Client: An alanine at the very end of the chain forms part of the site on my target, an HNH endonuclease from the Bacteroidota/Chlorobiota group.

The target is: MFFFPRRIPIPTEFYSTETHSPLDSCLVCDCPLLDTDVEYLVEKAIRQHPEYDVQEVIIEYALCLRCHSDLQTKISSASKHALETYFLENTNLHHRASMLLSQNLPGNPAYGGPGSVDPSSDETAIPEGWTDRCIVDGTSINDLHEYQLIGHCIGREMLLTHMPLAIGGPAMDEIMHQLSNETLDELGGFRDEYFGPPESARDIPGPILA

My starting minibinder, of 65 residues, is: MILTRVLLRIFAKDNGMSKEETDKLMSLYSEWDKSGYMSKINKAKLLAYVGKFDPDFVGIISDIT

Consultant: The structures and the effect of each replacement are inferred from computation, not measured. At the start, the binder's first helix lays I2, L3, V6, L7 and I10 along a largely hydrophobic surface, while its R5 and R9 form salt bridges with target E84. Each step is compared with the working design, the best so far.

Client: I'm curious whether I10→T/M38→Q leaves the target bound more firmly.

Consultant: No, about as firmly, by prediction. Binder I10 touches target L88, L93, H94 and A97, whereas the smaller threonine keeps only H94. In the binder's loop, Q38 rests against target R66, which methionine only grazes. The effects might offset each other, and neither replacement is kept.

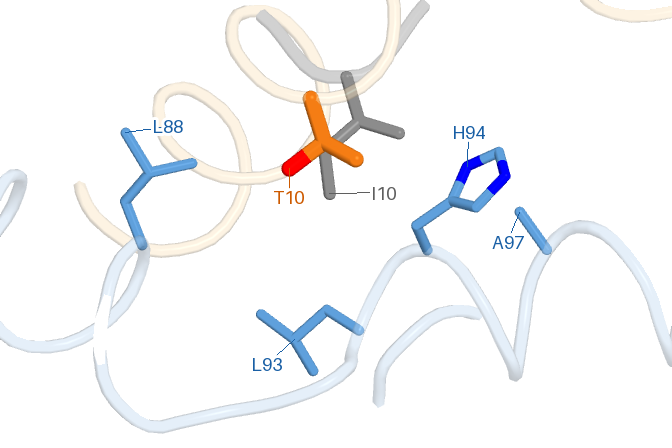
I10→T is shown with target L88, L93, H94 and A97, the old side chain gray, the new orange and the target's residues blue. Dashes in these pictures mark polar contacts in a single prediction; only those that persist from model to model count as bonds in the text.

Client: Would you expect R5→E/Y37→V to loosen the binder's hold?

Consultant: Yes, the predicted hold loosens, with no reliable placement. Binder R5 pairs with target E84, which glutamate would probably repel. Valine may also be too short to reach target L65 and S69 as the loop's Y37 does. Either could be responsible.

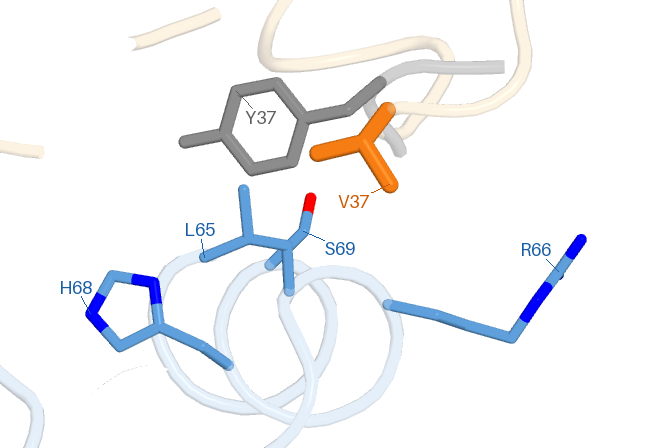
Y37→V is shown with target L65, R66, H68 and S69.

Client: Would W32→K disrupt binding?

Consultant: No, it enhances predicted binding and enters the working design. This loop tryptophan has no consistent target contact, and lysine only brushes target L65 and S69, so the benefit may be indirect. Binder L3 and Y37 gain hydrogen bonds to the backbones of target L209 and E39, respectively, although binder I2 loses its bond to target A210.

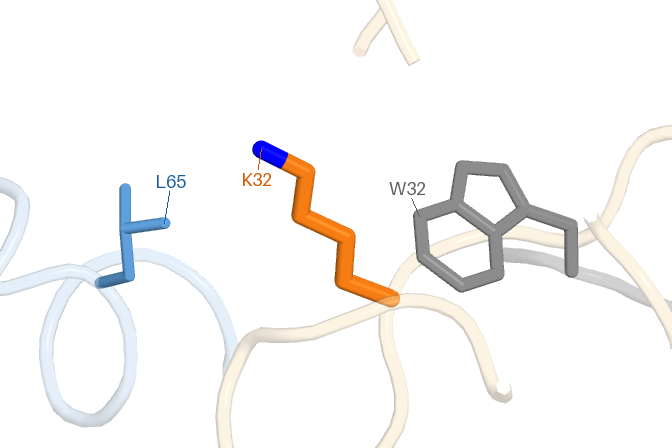
W32→K is shown near target L65, with the old binder overlaid on the new pose.

Client: Will the target be bound less tightly after I2→W/L7→Q?

Consultant: Yes, far less tightly in the prediction, which finds no dependable pose. In the working design, I2 sits against target L83 and L209, and L7 against target L93, A97 and H162. Tryptophan may crowd the first patch and glutamine may be too polar for the second, but this step cannot separate them.

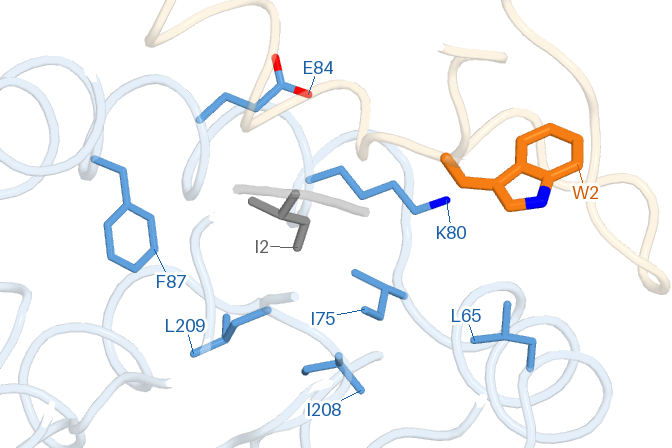
I2→W is overlaid on the earlier pose, near target K80, E84, F87 and L209.

Client: Does I10→Q leave the target bound more firmly than the working design does?

Consultant: Yes, far more firmly as modelled, and it is carried forward. Isoleucine simply leans on target L93 and H94. Glutamine hydrogen-bonds to the backbone of target T91, L93 and H94 and lies against N92. Where a loop runs into a helix, as here, backbone groups often lack partners, and the amide plausibly supplies them. Binder I2 also regains its backbone bond to target A210.

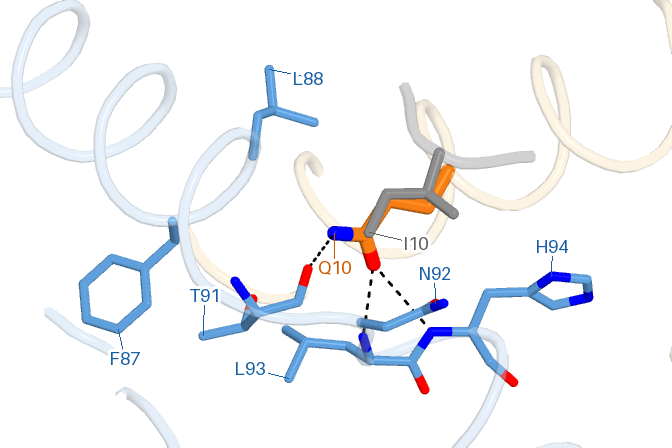
I10→Q is shown with target T91, N92, L93 and H94.

Client: Would you expect K34→R/I41→E to loosen the hold?

Consultant: No, the predicted hold tightens, and both replacements stay. Binder K34 skims target R66, S69 and D70, and arginine skims just the latter two. Position 41, in the binder's third helix, makes no lasting contact either way. The contacts do not explain the gain.

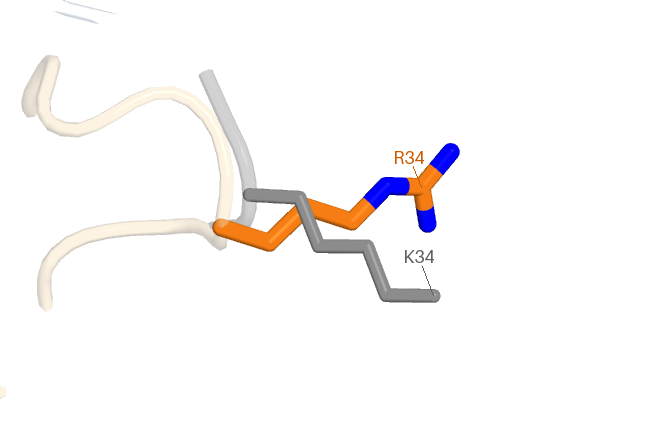
K34→R is shown with no target residue near enough to draw.

Client: Would D56→E disrupt binding?

Consultant: No, predicted binding looks undisturbed. Either acid, in the binder's fourth helix, only grazes target L101, so the extra length seems to add nothing. D56 stays.

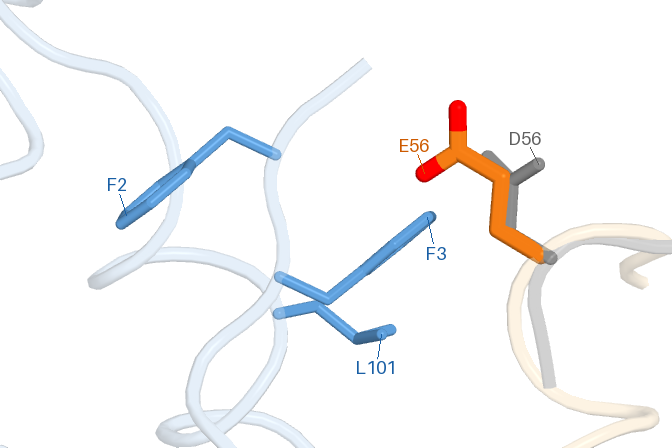
D56→E is shown with target F2, F3 and L101.

Client: Will the target be bound less tightly after F57→M?

Consultant: No, about equally tightly, as computed. Binder F57, also in the fourth helix, covers target H94 and A97, while methionine reaches H94, S98 and L101. A flexible hydrophobic side chain can apparently stand in for the ring, but the working design keeps F57.

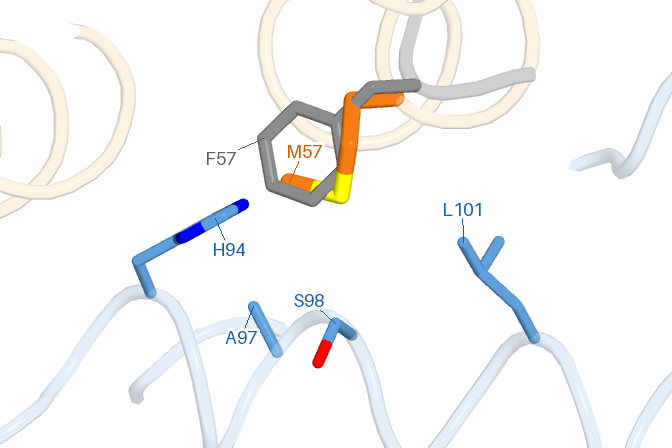
F57→M is shown with target H94, A97, S98 and L101.

Client: I'm curious whether M1→V/V6→W gives a firmer grip.

Consultant: No, the expected grip is far weaker, and the binder's placement becomes uncertain. Binder M1 reaches target L41, H68 and A210, and binder V6 nestles among target E84, F87, L88 and L93. Valine may lack methionine's reach, or tryptophan may overfill the space at position 6.

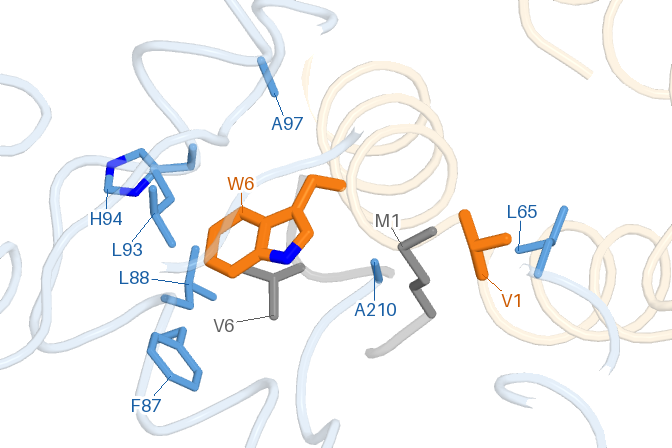
M1→V/V6→W is shown with target L65, F87, L88, L93 and A210.

Client: Should I expect I61→V to loosen the hold?

Consultant: No, the modelled hold is essentially unchanged. Neither side chain at this fourth-helix position engages the target steadily, and I61 remains.

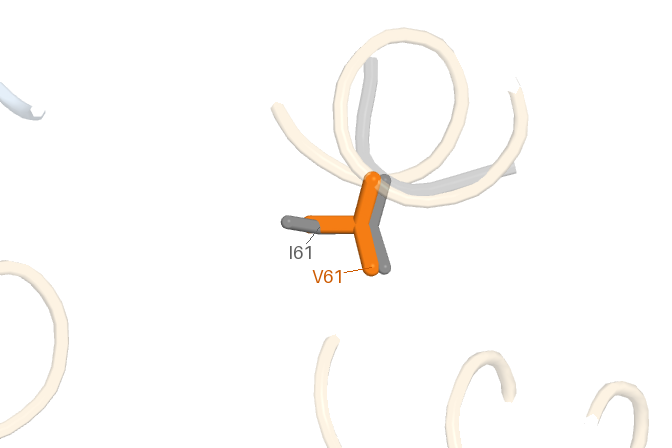
I61→V is shown with no target residue within drawing range.

Client: Would Q10→L disrupt binding?

Consultant: Yes, predicted binding is badly disrupted. Leucine touches target L88 and L93, but its side chain cannot make glutamine's bonds to the target backbone. Together with isoleucine and the shorter threonine, this suggests the position rewards both hydrogen bonding and reach.

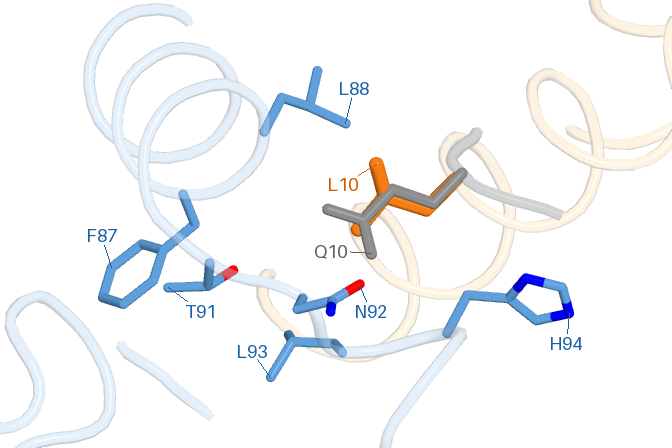
Q10→L is shown with target L88, T91, N92, L93 and H94.

Client: Will the target be bound less tightly after S35→D/F57→H?

Consultant: Yes, much less tightly, by prediction. In the binder's loop, D35 turns serine's glancing contact with target R66 into a salt bridge and a backbone hydrogen bond. However, H57 gives up phenylalanine's packing against target H94 and A97, and binder I2 and L3 lose contact with target A210. Those losses may outweigh the new salt bridge, though neither replacement can be blamed alone.

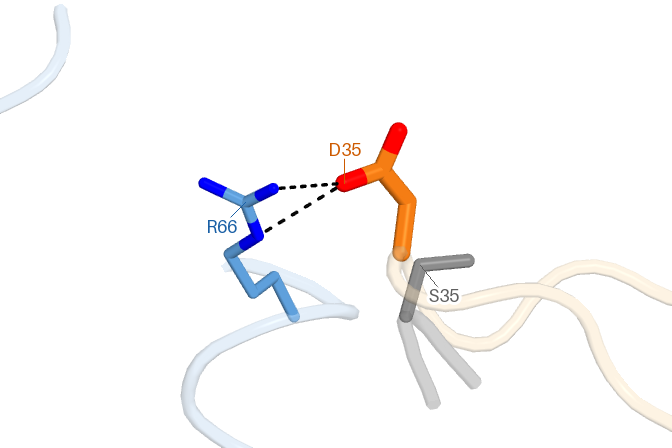
S35→D is shown with target R66.

Client: Does I2→R leave the target bound more firmly?

Consultant: No, far less firmly as modelled, with no trustworthy pose. Binder I2 fits against target K80, L83 and E84, and its backbone bonds to A210. A long, charged side chain probably suits that spot poorly, even with target E84 nearby.

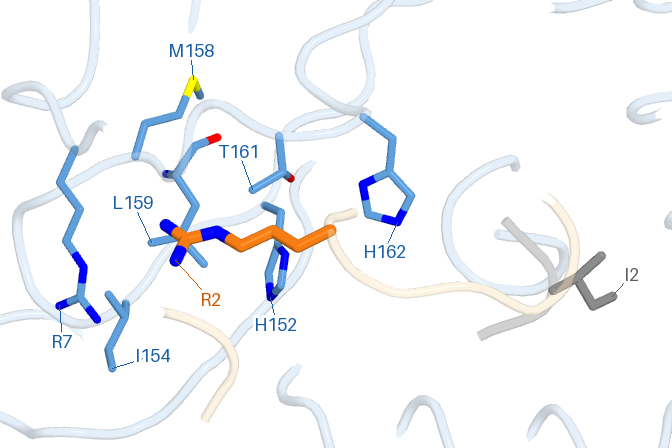
I2→R is overlaid on the earlier pose, near target R7, H152, L159, T161 and H162.

Client: Would you expect L7→Q alone to loosen the hold?

Consultant: Yes, the predicted hold loosens sharply, and no clear arrangement emerges. Binder L7 lies among target L93, H94 and H162, where an amide might shed water without finding good partners. This replacement could therefore account for the I2→W/L7→Q result, leaving tryptophan's own effect unknown.

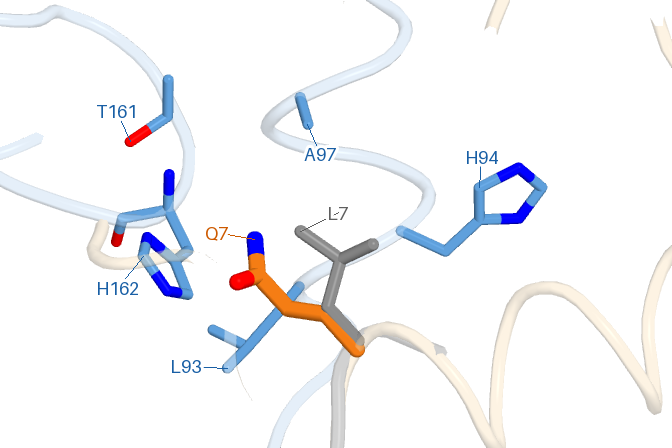
L7→Q is overlaid on the earlier pose, near target L93, H94, A97 and H162.

Client: Would V58→I disrupt binding?

Consultant: No, computed binding looks much the same. Neither residue in the binder's fourth helix keeps contact with the target. Binder I2 slips off target K80 at no evident cost, and V58 stays.

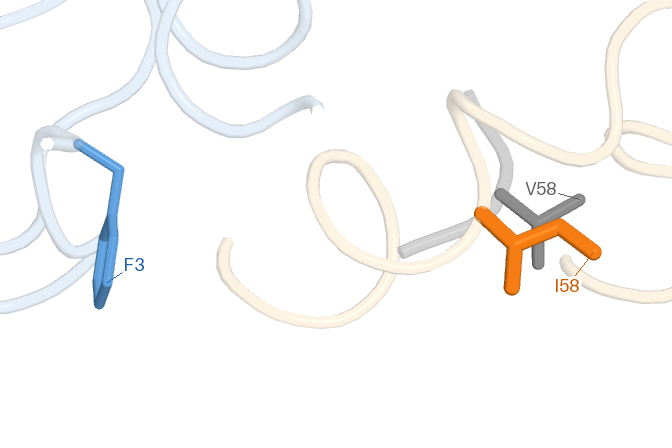
V58→I is shown with target F3.

Client: Will the target be bound less tightly after L7→E?

Consultant: Yes, far less tightly in the prediction, which cannot place the binder reliably. Leucine's seat against target L93, H94 and H162 would have to take a charge. As with glutamine, the likely cost is burying a polar group.

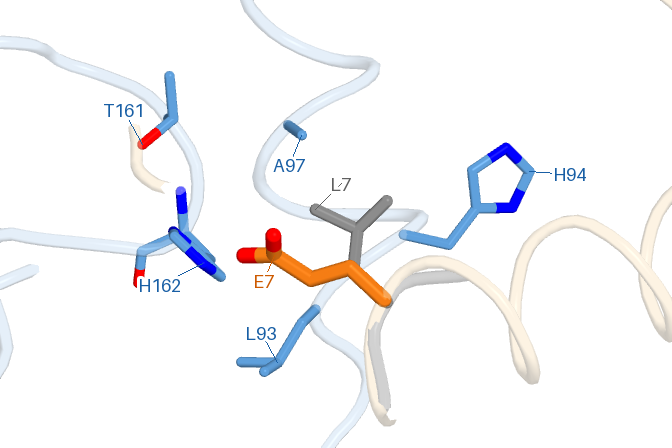
L7→E is overlaid on the earlier pose, near target L93, H94, A97 and H162.

Client: Which design comes out best overall?

Consultant: The one carrying I10→Q/W32→K/K34→R/I41→E. It is predicted to bind far better than the start, and its interface is modelled with confidence.

Its sequence is: MILTRVLLRQFAKDNGMSKEETDKLMSLYSEKDRSGYMSKENKAKLLAYVGKFDPDFVGIISDIT

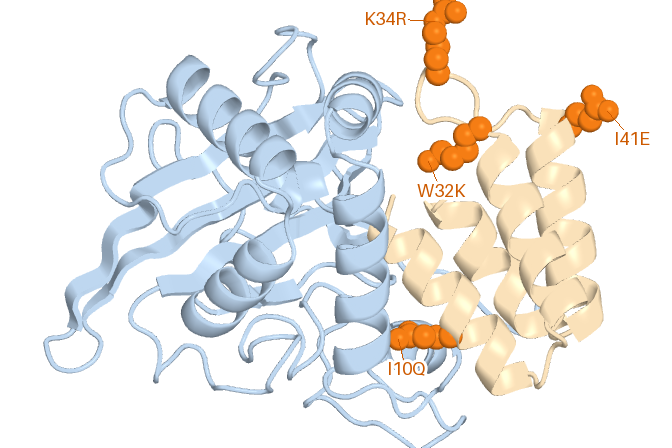
The whole complex is shown with the target pale blue, the binder pale orange and side chains that differ from the start as orange spheres.

Client: What does this target want from a binder?

Consultant: The predictions favor a first helix with moderately sized hydrophobic side chains at I2, L3, V6 and L7, facing target L83, F87, L88 and L93. Polar contacts border them: above all Q10 to the backbone of target T91, L93 and H94, along with R5 and R9 to target E84, T4 to target H162 and D14 to target H94.

Beyond that helix, binder M1 meets target L41, H68 and A210, and binder Y37 meets target E39 and L65. The fourth helix adds I60, I64 and a hydrophobic residue at 57, where phenylalanine and methionine serve about equally. Binder K32 and the R34/E41 pair are also favored, for less clear reasons.

In the binder, the predictions argue against polar residues at 7, arginine at 2 and a purely hydrophobic residue at 10. They also disfavor R5→E/Y37→V, M1→V/V6→W and S35→D/F57→H, though that evidence applies only to the pairs.